User: The target is Tat pathway signal sequence, from Omphalotaceae.

Target sequence: MVCTNFEPSPSLTSLVYSPAHTAFRYEVHQFSASFGSYITEYQGPPTEALDEKWHDLYRYGISQISGSEAEKLVDKTVPIPGDEDNYIISLEVFHQLHCLNLLRKSLYPDHYPTELFIHLEHCVDIIRQALLCNVDITPIPWRWSEFGQITVPRMDGSHGCVDFASIQKWAYDHQLRTEFNSSINLDLGSGVTSNQE

Starting nanobody, numbered sequentially: EVQLVESGGGLVQPGRSLTLSCAASGFTFSRYQMGWYRQAPGKQRELVAAIDSRFTNYIDSVRGRFTISRDNAKNSIYLQMNSLRPEDTALYYCARRDWEDFPGSLKLYWGQGTQVTVSS

Backbone model:
Amino acid sequence: MVCTNFEPSPSLTSLVYSPAHTAFRYEVHQFSASFGSYITEYQGPPTEALDEKWHDLYRYGISQISGSEAEKLVDKTVPIPGDEDNYIISLEVFHQLHCLNLLRKSLYPDHYPTELFIHLEHCVDIIRQALLCNVDITPIPWRWSEFGQITVPRMDGSHGCVDFASIQKWAYDHQLRTEFNSSINLDLGSGVTSNQE
Amino acid sequence: EVQLVESGGGLVQPGRSLTLSCAASGFTFSRYQMGWYRQAPGKQRELVAAIDSRFTNYIDSVRGRFTISRDNAKNSIYLQMNSLRPEDTALYYCARRDWEDFPGSLKLYWGQGTQVTVSS
Repeated sequence: MVCTNFEPSPSLTSLVYSPAHTAFRYEVHQFSASFGSYITEYQGPPTEALDEKWHDLYRYGISQISGSEAEKLVDKTVPIPGDEDNYIISLEVFHQLHCLNLLRKSLYPDHYPTELFIHLEHCVDIIRQALLCNVDITPIPWRWSEFGQITVPRMDGSHGCVDFASIQKWAYDHQLRTEFNSSINLDLGSGVTSNQE
Repeated sequence: EVQLVESGGGLVQPGRSLTLSCAASGFTFSRYQMGWYRQAPGKQRELVAAIDSRFTNYIDSVRGRFTISRDNAKNSIYLQMNSLRPEDTALYYCARRDWEDFPGSLKLYWGQGTQVTVSS
């Protein structure tokens, strides 16, 4: 691994305010090839352990923030009933991971309950948008595989990443403290329109 | 049926310590986040500390003085309360904290509470 001395460029979060910006820490992360002996614990046929590993990626994906933080949001959000000094948000990455997990489960329809087709289409498009918004330009080198007798991409490259564990800690520390039921319309009179299904 | 039974409350002088315990039954204990809440007279119930398999968190007024822990083999959580102050006087509740997937919800399951009184 080569260490570089460069000034960090402004993150994309500096263009749109996020209260989680203080949790950003950059690291170098080596990917797994996710084939053969490099299968990760996020792959394979359904087990309770696999489901738990996936759920851990987006656990506590609903956060509370202060009124002063809420006032800075480009698009306003709703206060918490019974705790009107605090407001509800979700960070995009947790919804995106939840969506990706739904797509994974759809590969095993004999094991998991059938998800609505339109919900799965939504999940595919959300992931497409996320990838186009946060473009990974890390070069993938190619190499000759003696086993396969073919030139293949090397999928285990090192990437510049945000430390996801720091984001998870932020989300845990900002989890809701009081009961919440998303099926109740909290935004009476504000005119906010949700396009989430 | 979810059952949570708190114990260990009492009357103590400022600066002393207490340990609260919560025994859980009726569910797979290790799968759930647990927390301690407290309610002072005339106030709303507030989170004090939370614990799951990876993280703990505390409100600022107790950080450094209180420690939450869990023992999955005994289906129990604990709250070690050191350097107690009169403002810590409250009914302390054990809670199971249930998250749902997106769009999400938080449902709380309560015990009966144990009284902690800190006075000279």

Expert: Every structure, gain, loss and tie described here is computed rather than measured.

User: The first trial is Trp99Val with Gly104Gln, in CDR3. Trp99 lies against target Tyr60, Ile62, Gln175 and Leu176; Gly104's backbone hydrogen-bonds to target Ser182. Would this variant improve our hit?

Expert: No, it's predicted to be a lateral change. Val99 only grazes the target, while Gln104 keeps the backbone bond. The large indole ring appears dispensable.

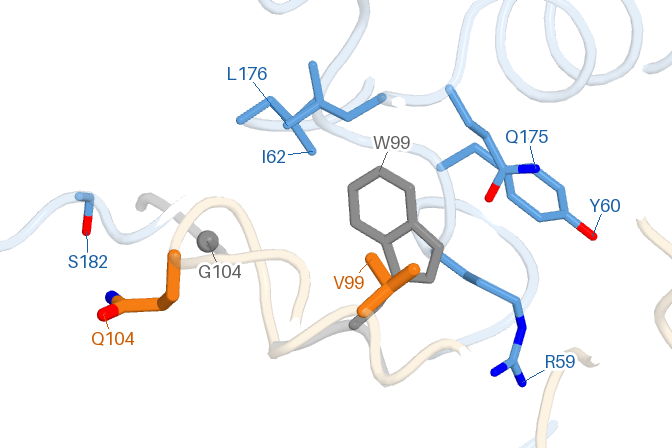
Trp99Val and Gly104Gln near target Tyr60, Gln175 and Ser182, with old side chains gray, new ones orange and target residues blue. Dashes in these pictures mark polar contacts in a single prediction; only those that persist from model to model count as bonds in the text.

User: CDR1's Gln33 touches target Tyr60 and hydrogen-bonds to Gln175; CDR2's Ala50 bonds through its backbone to target Tyr172. Could Gln33Phe with Ala50Leu cost some grip?

Expert: Yes, the predicted grip loosens. No reliable pose emerges. Added bulk or a lost polar bond might be responsible.

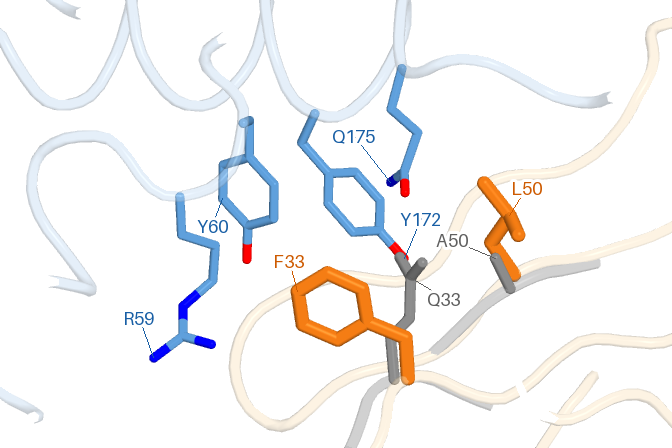
Gln33Phe and Ala50Leu near target Tyr60, Tyr172 and Gln175.

User: Gln33Trp changes that same glutamine, and Phe55Val replaces a CDR2 ring resting on target Gln168, Lys169 and Tyr172. Is the pair worth synthesizing for tighter binding?

Expert: No, it's expected to bind far worse. Its placement is uncertain, but tryptophan may crowd a polar site, while valine offers less packing surface.

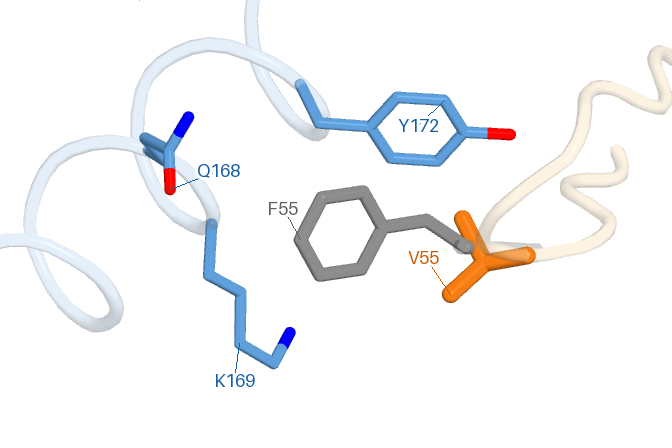
Phe55Val beside target Gln168, Lys169 and Tyr172.

User: In CDR3, Pro103 brushes target Ser182, and Ser105 skims target Ile62, Phe180 and Asn181. Would Pro103His with Ser105Tyr improve on the current lead?

Expert: No, the prediction is a setback. With no dependable pose, the contacts don't explain why.

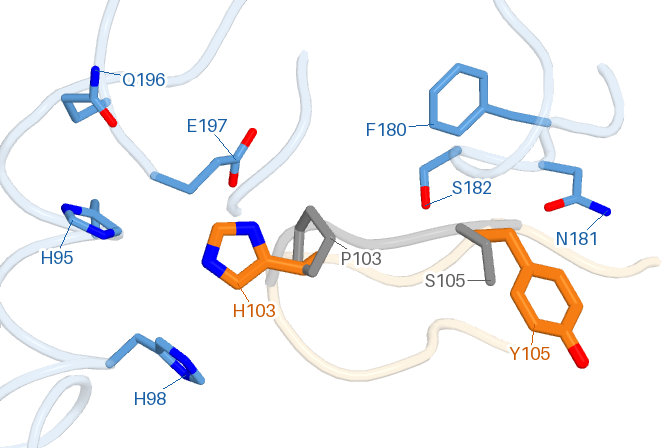
Pro103His and Ser105Tyr near target Phe180, Asn181 and Ser182.

User: CDR2's Asp52 sits against target Tyr60 and Tyr172, hydrogen-bonding to the former. Could Asp52Tyr, with Gly104Gln again, weaken the hold?

Expert: Yes, the modelled hold weakens greatly, leaving the pose unresolved. Gly104Gln is tolerated in the first trial, so the likelier cause is Tyr52 crowding the target's two tyrosines.

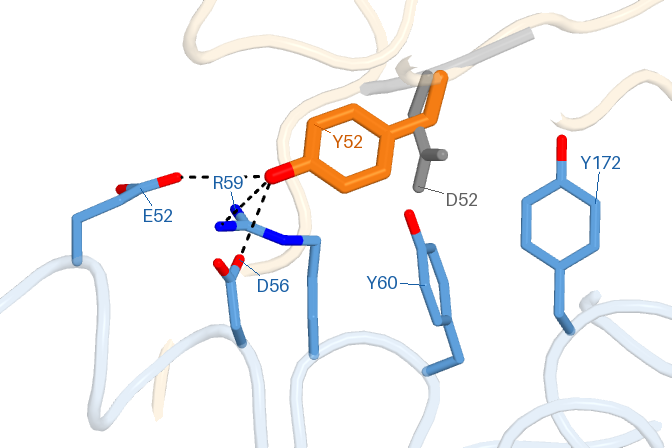
Asp52Tyr near target Tyr60 and Tyr172.

User: Ala50Gly and Asp52Glu revisit two binder neighbours of target Tyr172. Is this variant worth making?

Expert: Probably not; predicted binding looks unchanged. Gly50 keeps the backbone bond, which needs no side chain. Glu52 still bonds to target Tyr60, though it approaches the like-charged target Asp56. Either acid seems to serve.

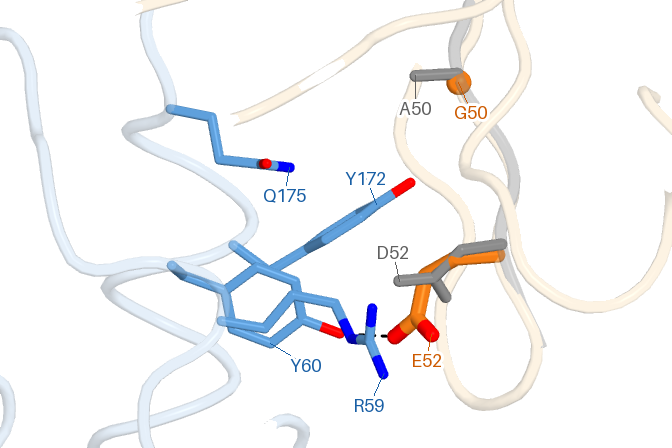
Ala50Gly and Asp52Glu near target Tyr60 and Tyr172.

User: Pro103Gly replaces the lightly touching proline, and Leu108Asp a CDR3 leucine lying against target Thr178 and Glu179. Would switching improve our hit?

Expert: No, it's computed as a sideways move. Gly103 gains a backbone bond to target Ser182, and Asp108 keeps one to target Glu179. Repulsion between those acids, and lost contacts elsewhere, may offset the gains.

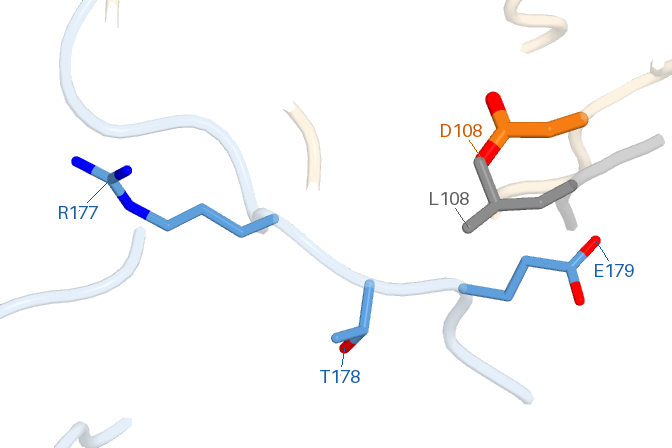
Leu108Asp beside target Thr178 and Glu179.

User: CDR3's Asp101 hydrogen-bonds to target His55 and touches Tyr58. Could Asp101Asn, with Leu108His beside target Glu179, loosen the grip?

Expert: Yes, it's predicted to loosen. There is no trustworthy pose, and neither edit can be singled out.

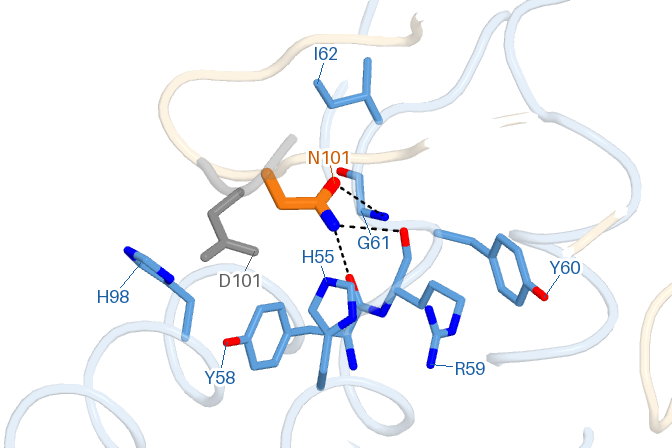
Asp101Asn near target His55, Tyr58 and His98.

User: Gly104Glu and Leu108Arg alter the residues whose backbones bond to target Ser182 and Glu179, respectively. Are they worth synthesizing?

Expert: No, expected binding is far worse. Arginine might seem a natural partner for target Glu179, but no credible pose supports that pairing or explains the loss.

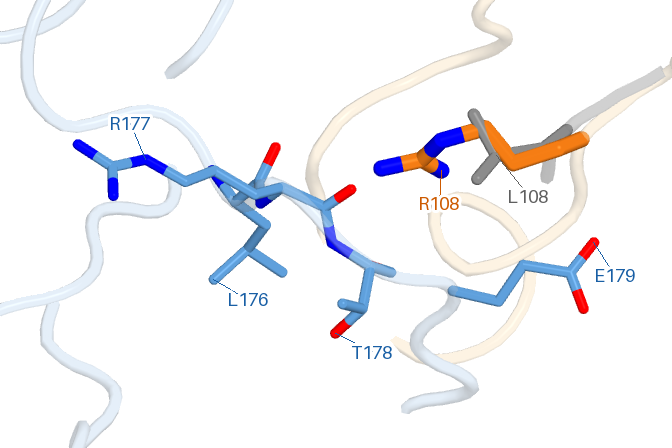
Leu108Arg near target Thr178 and Glu179, with the variant laid onto the earlier design's pose.

User: CDR2's Arg54 hydrogen-bonds to target Gln168, as binder Asp101 does to target His55. Would Arg54Thr with Asp101Tyr be an upgrade?

Expert: No, it's a predicted tie, so the starting design remains the current lead. Thr54 has no lasting contact. Tyr101 settles against target Tyr58, Phe94, His95 and His98, while binder Phe102 loses target Ser90, Phe94 and His95. One ring apparently substitutes for another.

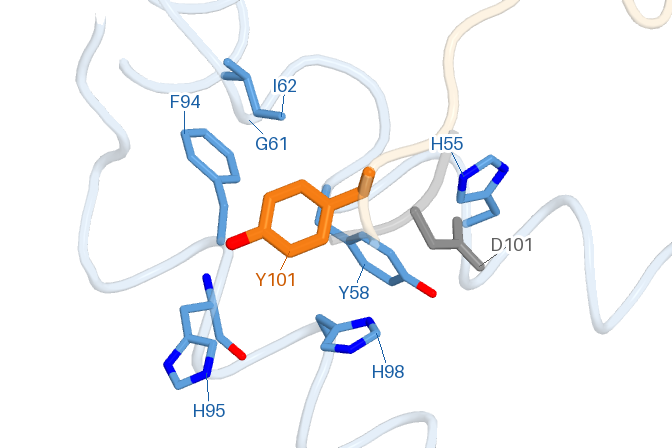
Asp101Tyr among target Tyr58, Phe94, His95 and His98.

User: Binder Gln33 bonds to target Gln175, and CDR2's Asn57 rests on target Tyr172 and Asp173. Could Gln33Glu with Asn57Tyr cost some grip?

Expert: No, the predicted grip tightens, and this becomes the current lead. Glu33 hydrogen-bonds to both target Tyr172 and Gln175. Tyr57 keeps the packing and adds a hydrogen bond to target Arg177. The richer polar network plausibly helps, though either edit could be responsible.

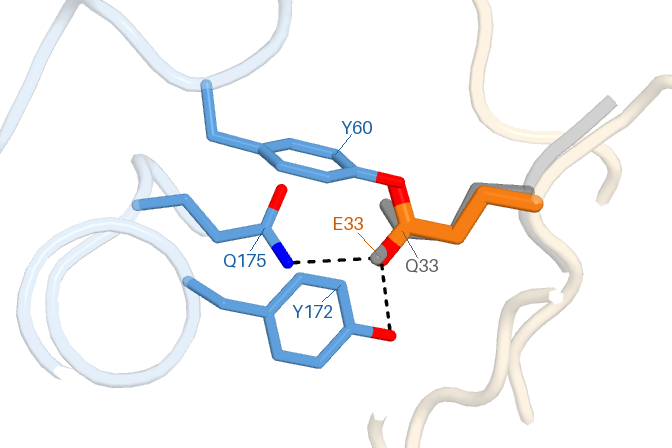
Gln33Glu beside target Tyr60, Tyr172 and Gln175.

User: Binder Trp99 now contacts target Arg59, Tyr60, Ile62, Gln175 and Leu176, and binder Asp101 bonds to target Tyr58 and His98. Is adding Trp99Pro and Asp101Glu worth a synthesis?

Expert: Yes, likely worth it: predicted binding improves, and both edits join the current lead. Pro99 makes no persistent contact, while Glu101 bonds to target His55 and leans on Arg59. Binder Phe55 gains target Tyr60, and binder Phe102 regains target Phe94, a contact lost in the previous trial. Proline may shape the loop while the longer acid supplies reach, but their effects aren't separated.

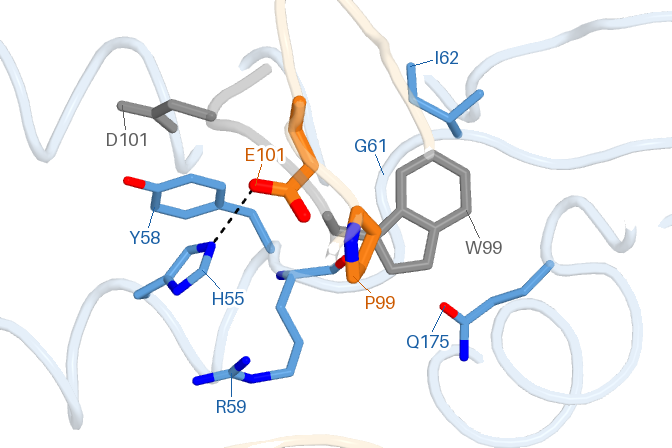
Trp99Pro and Asp101Glu near target His55, Tyr58 and Arg59, with the old binder laid onto the new pose.

User: CDR2's Thr56 makes a backbone bond to target Lys169. CDR3's Leu106 lies along target Leu176, Arg177 and Thr178, pairing backbones with Phe180. Would Thr56Val with Leu106Val improve the current lead?

Expert: No, it's a modelled setback. Val56 loses its bond; Val106 keeps the backbone pairing but shifts its packing from target Arg177 toward Glu179 and Phe180. Binder Tyr57 and Glu101 also lose hydrogen bonds, so the cost may be spread across the interface, despite new contacts elsewhere.

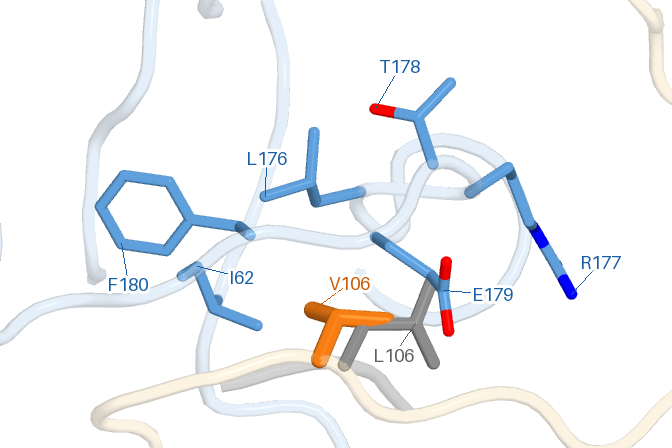
Leu106Val along target Leu176 through Phe180.

User: Binder Tyr57 bonds to target Arg177, and CDR3's Arg97 to the backbone of target Leu176. Could Tyr57Asn with Arg97Phe weaken the hold?

Expert: No, the predicted hold stays as before, and the current lead stands. Asn57 bonds to target Asp173's backbone, while target Arg177 gains packing from Phe97 and a salt bridge from binder Glu33. These may compensate, so Tyr57 looks replaceable in this setting.

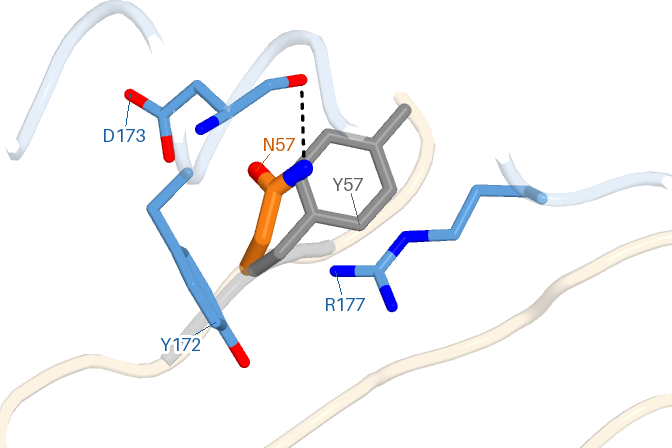
Tyr57Asn beside target Tyr172, Asp173 and Arg177.

User: CDR3's Phe102 nestles among target Gly61, Ser90, Phe94, His95 and His98. Is Phe102Asn, with Thr56Val again beside target Lys169, worth making?

Expert: No, it's predicted to bind far worse. Val56 keeps its backbone bond this time, but Asn102 leaves the pocket and only grazes target His119. Losing the ring is probably the main cost, since a small polar amide poorly replaces aromatic packing.

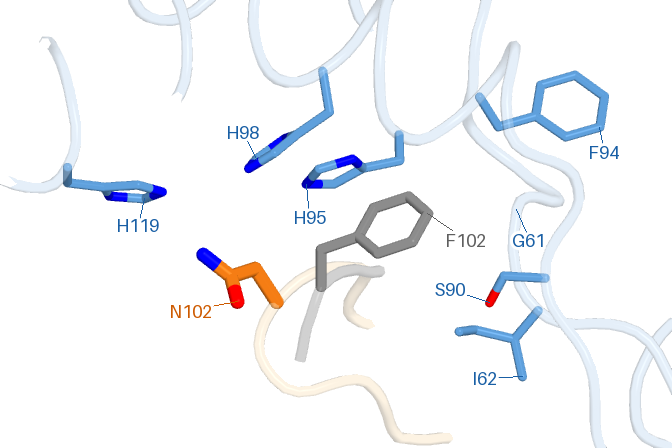
Phe102Asn with target Phe94, His95, His98 and His119.

User: Which design comes out best, and what does this target want?

Expert: The best carries Gln33Glu, Asn57Tyr, Trp99Pro and Asp101Glu. Its predicted binding is far better than the starting design's, with moderate confidence in the modelled interface.

Final sequence: EVQLVESGGGLVQPGRSLTLSCAASGFTFSRYEMGWYRQAPGKQRELVAAIDSRFTYYIDSVRGRFTISRDNAKNSIYLQMNSLRPEDTALYYCARRDPEEFPGSLKLYWGQGTQVTVSS

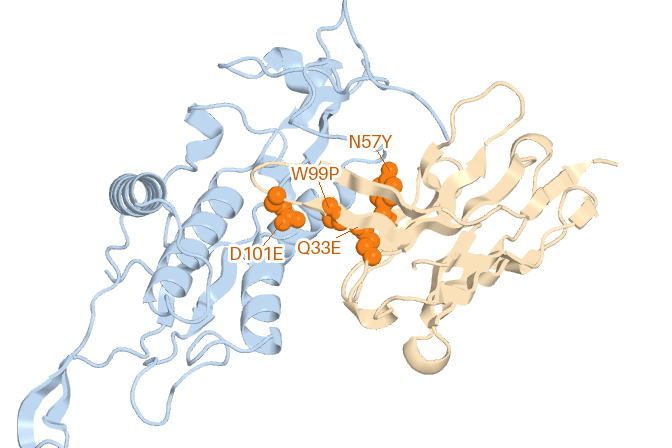
The whole final complex, with the target pale blue, the binder pale orange and side chains that differ from the start as orange spheres.

The predictions favor an aromatic ring in the target's Phe94, His95 and His98 pocket, supplied by binder Phe102. Around target Tyr60 and Tyr172, they favor acidic hydrogen-bonding side chains at binder positions 33 and 52, with packing from Phe55 and either tyrosine or asparagine at 57. In CDR3, they favor Pro99 together with Glu101, and leucines at 106 and 108 along the target's Leu176 to Phe180 loop, where backbone bonds also contribute.

They disfavor large rings at binder positions 33 and 52, smaller replacements at 55, 102 and 106, histidine or arginine at 108, and His103 combined with Tyr105. Because every trial pairs two edits, each single-position preference remains an inference.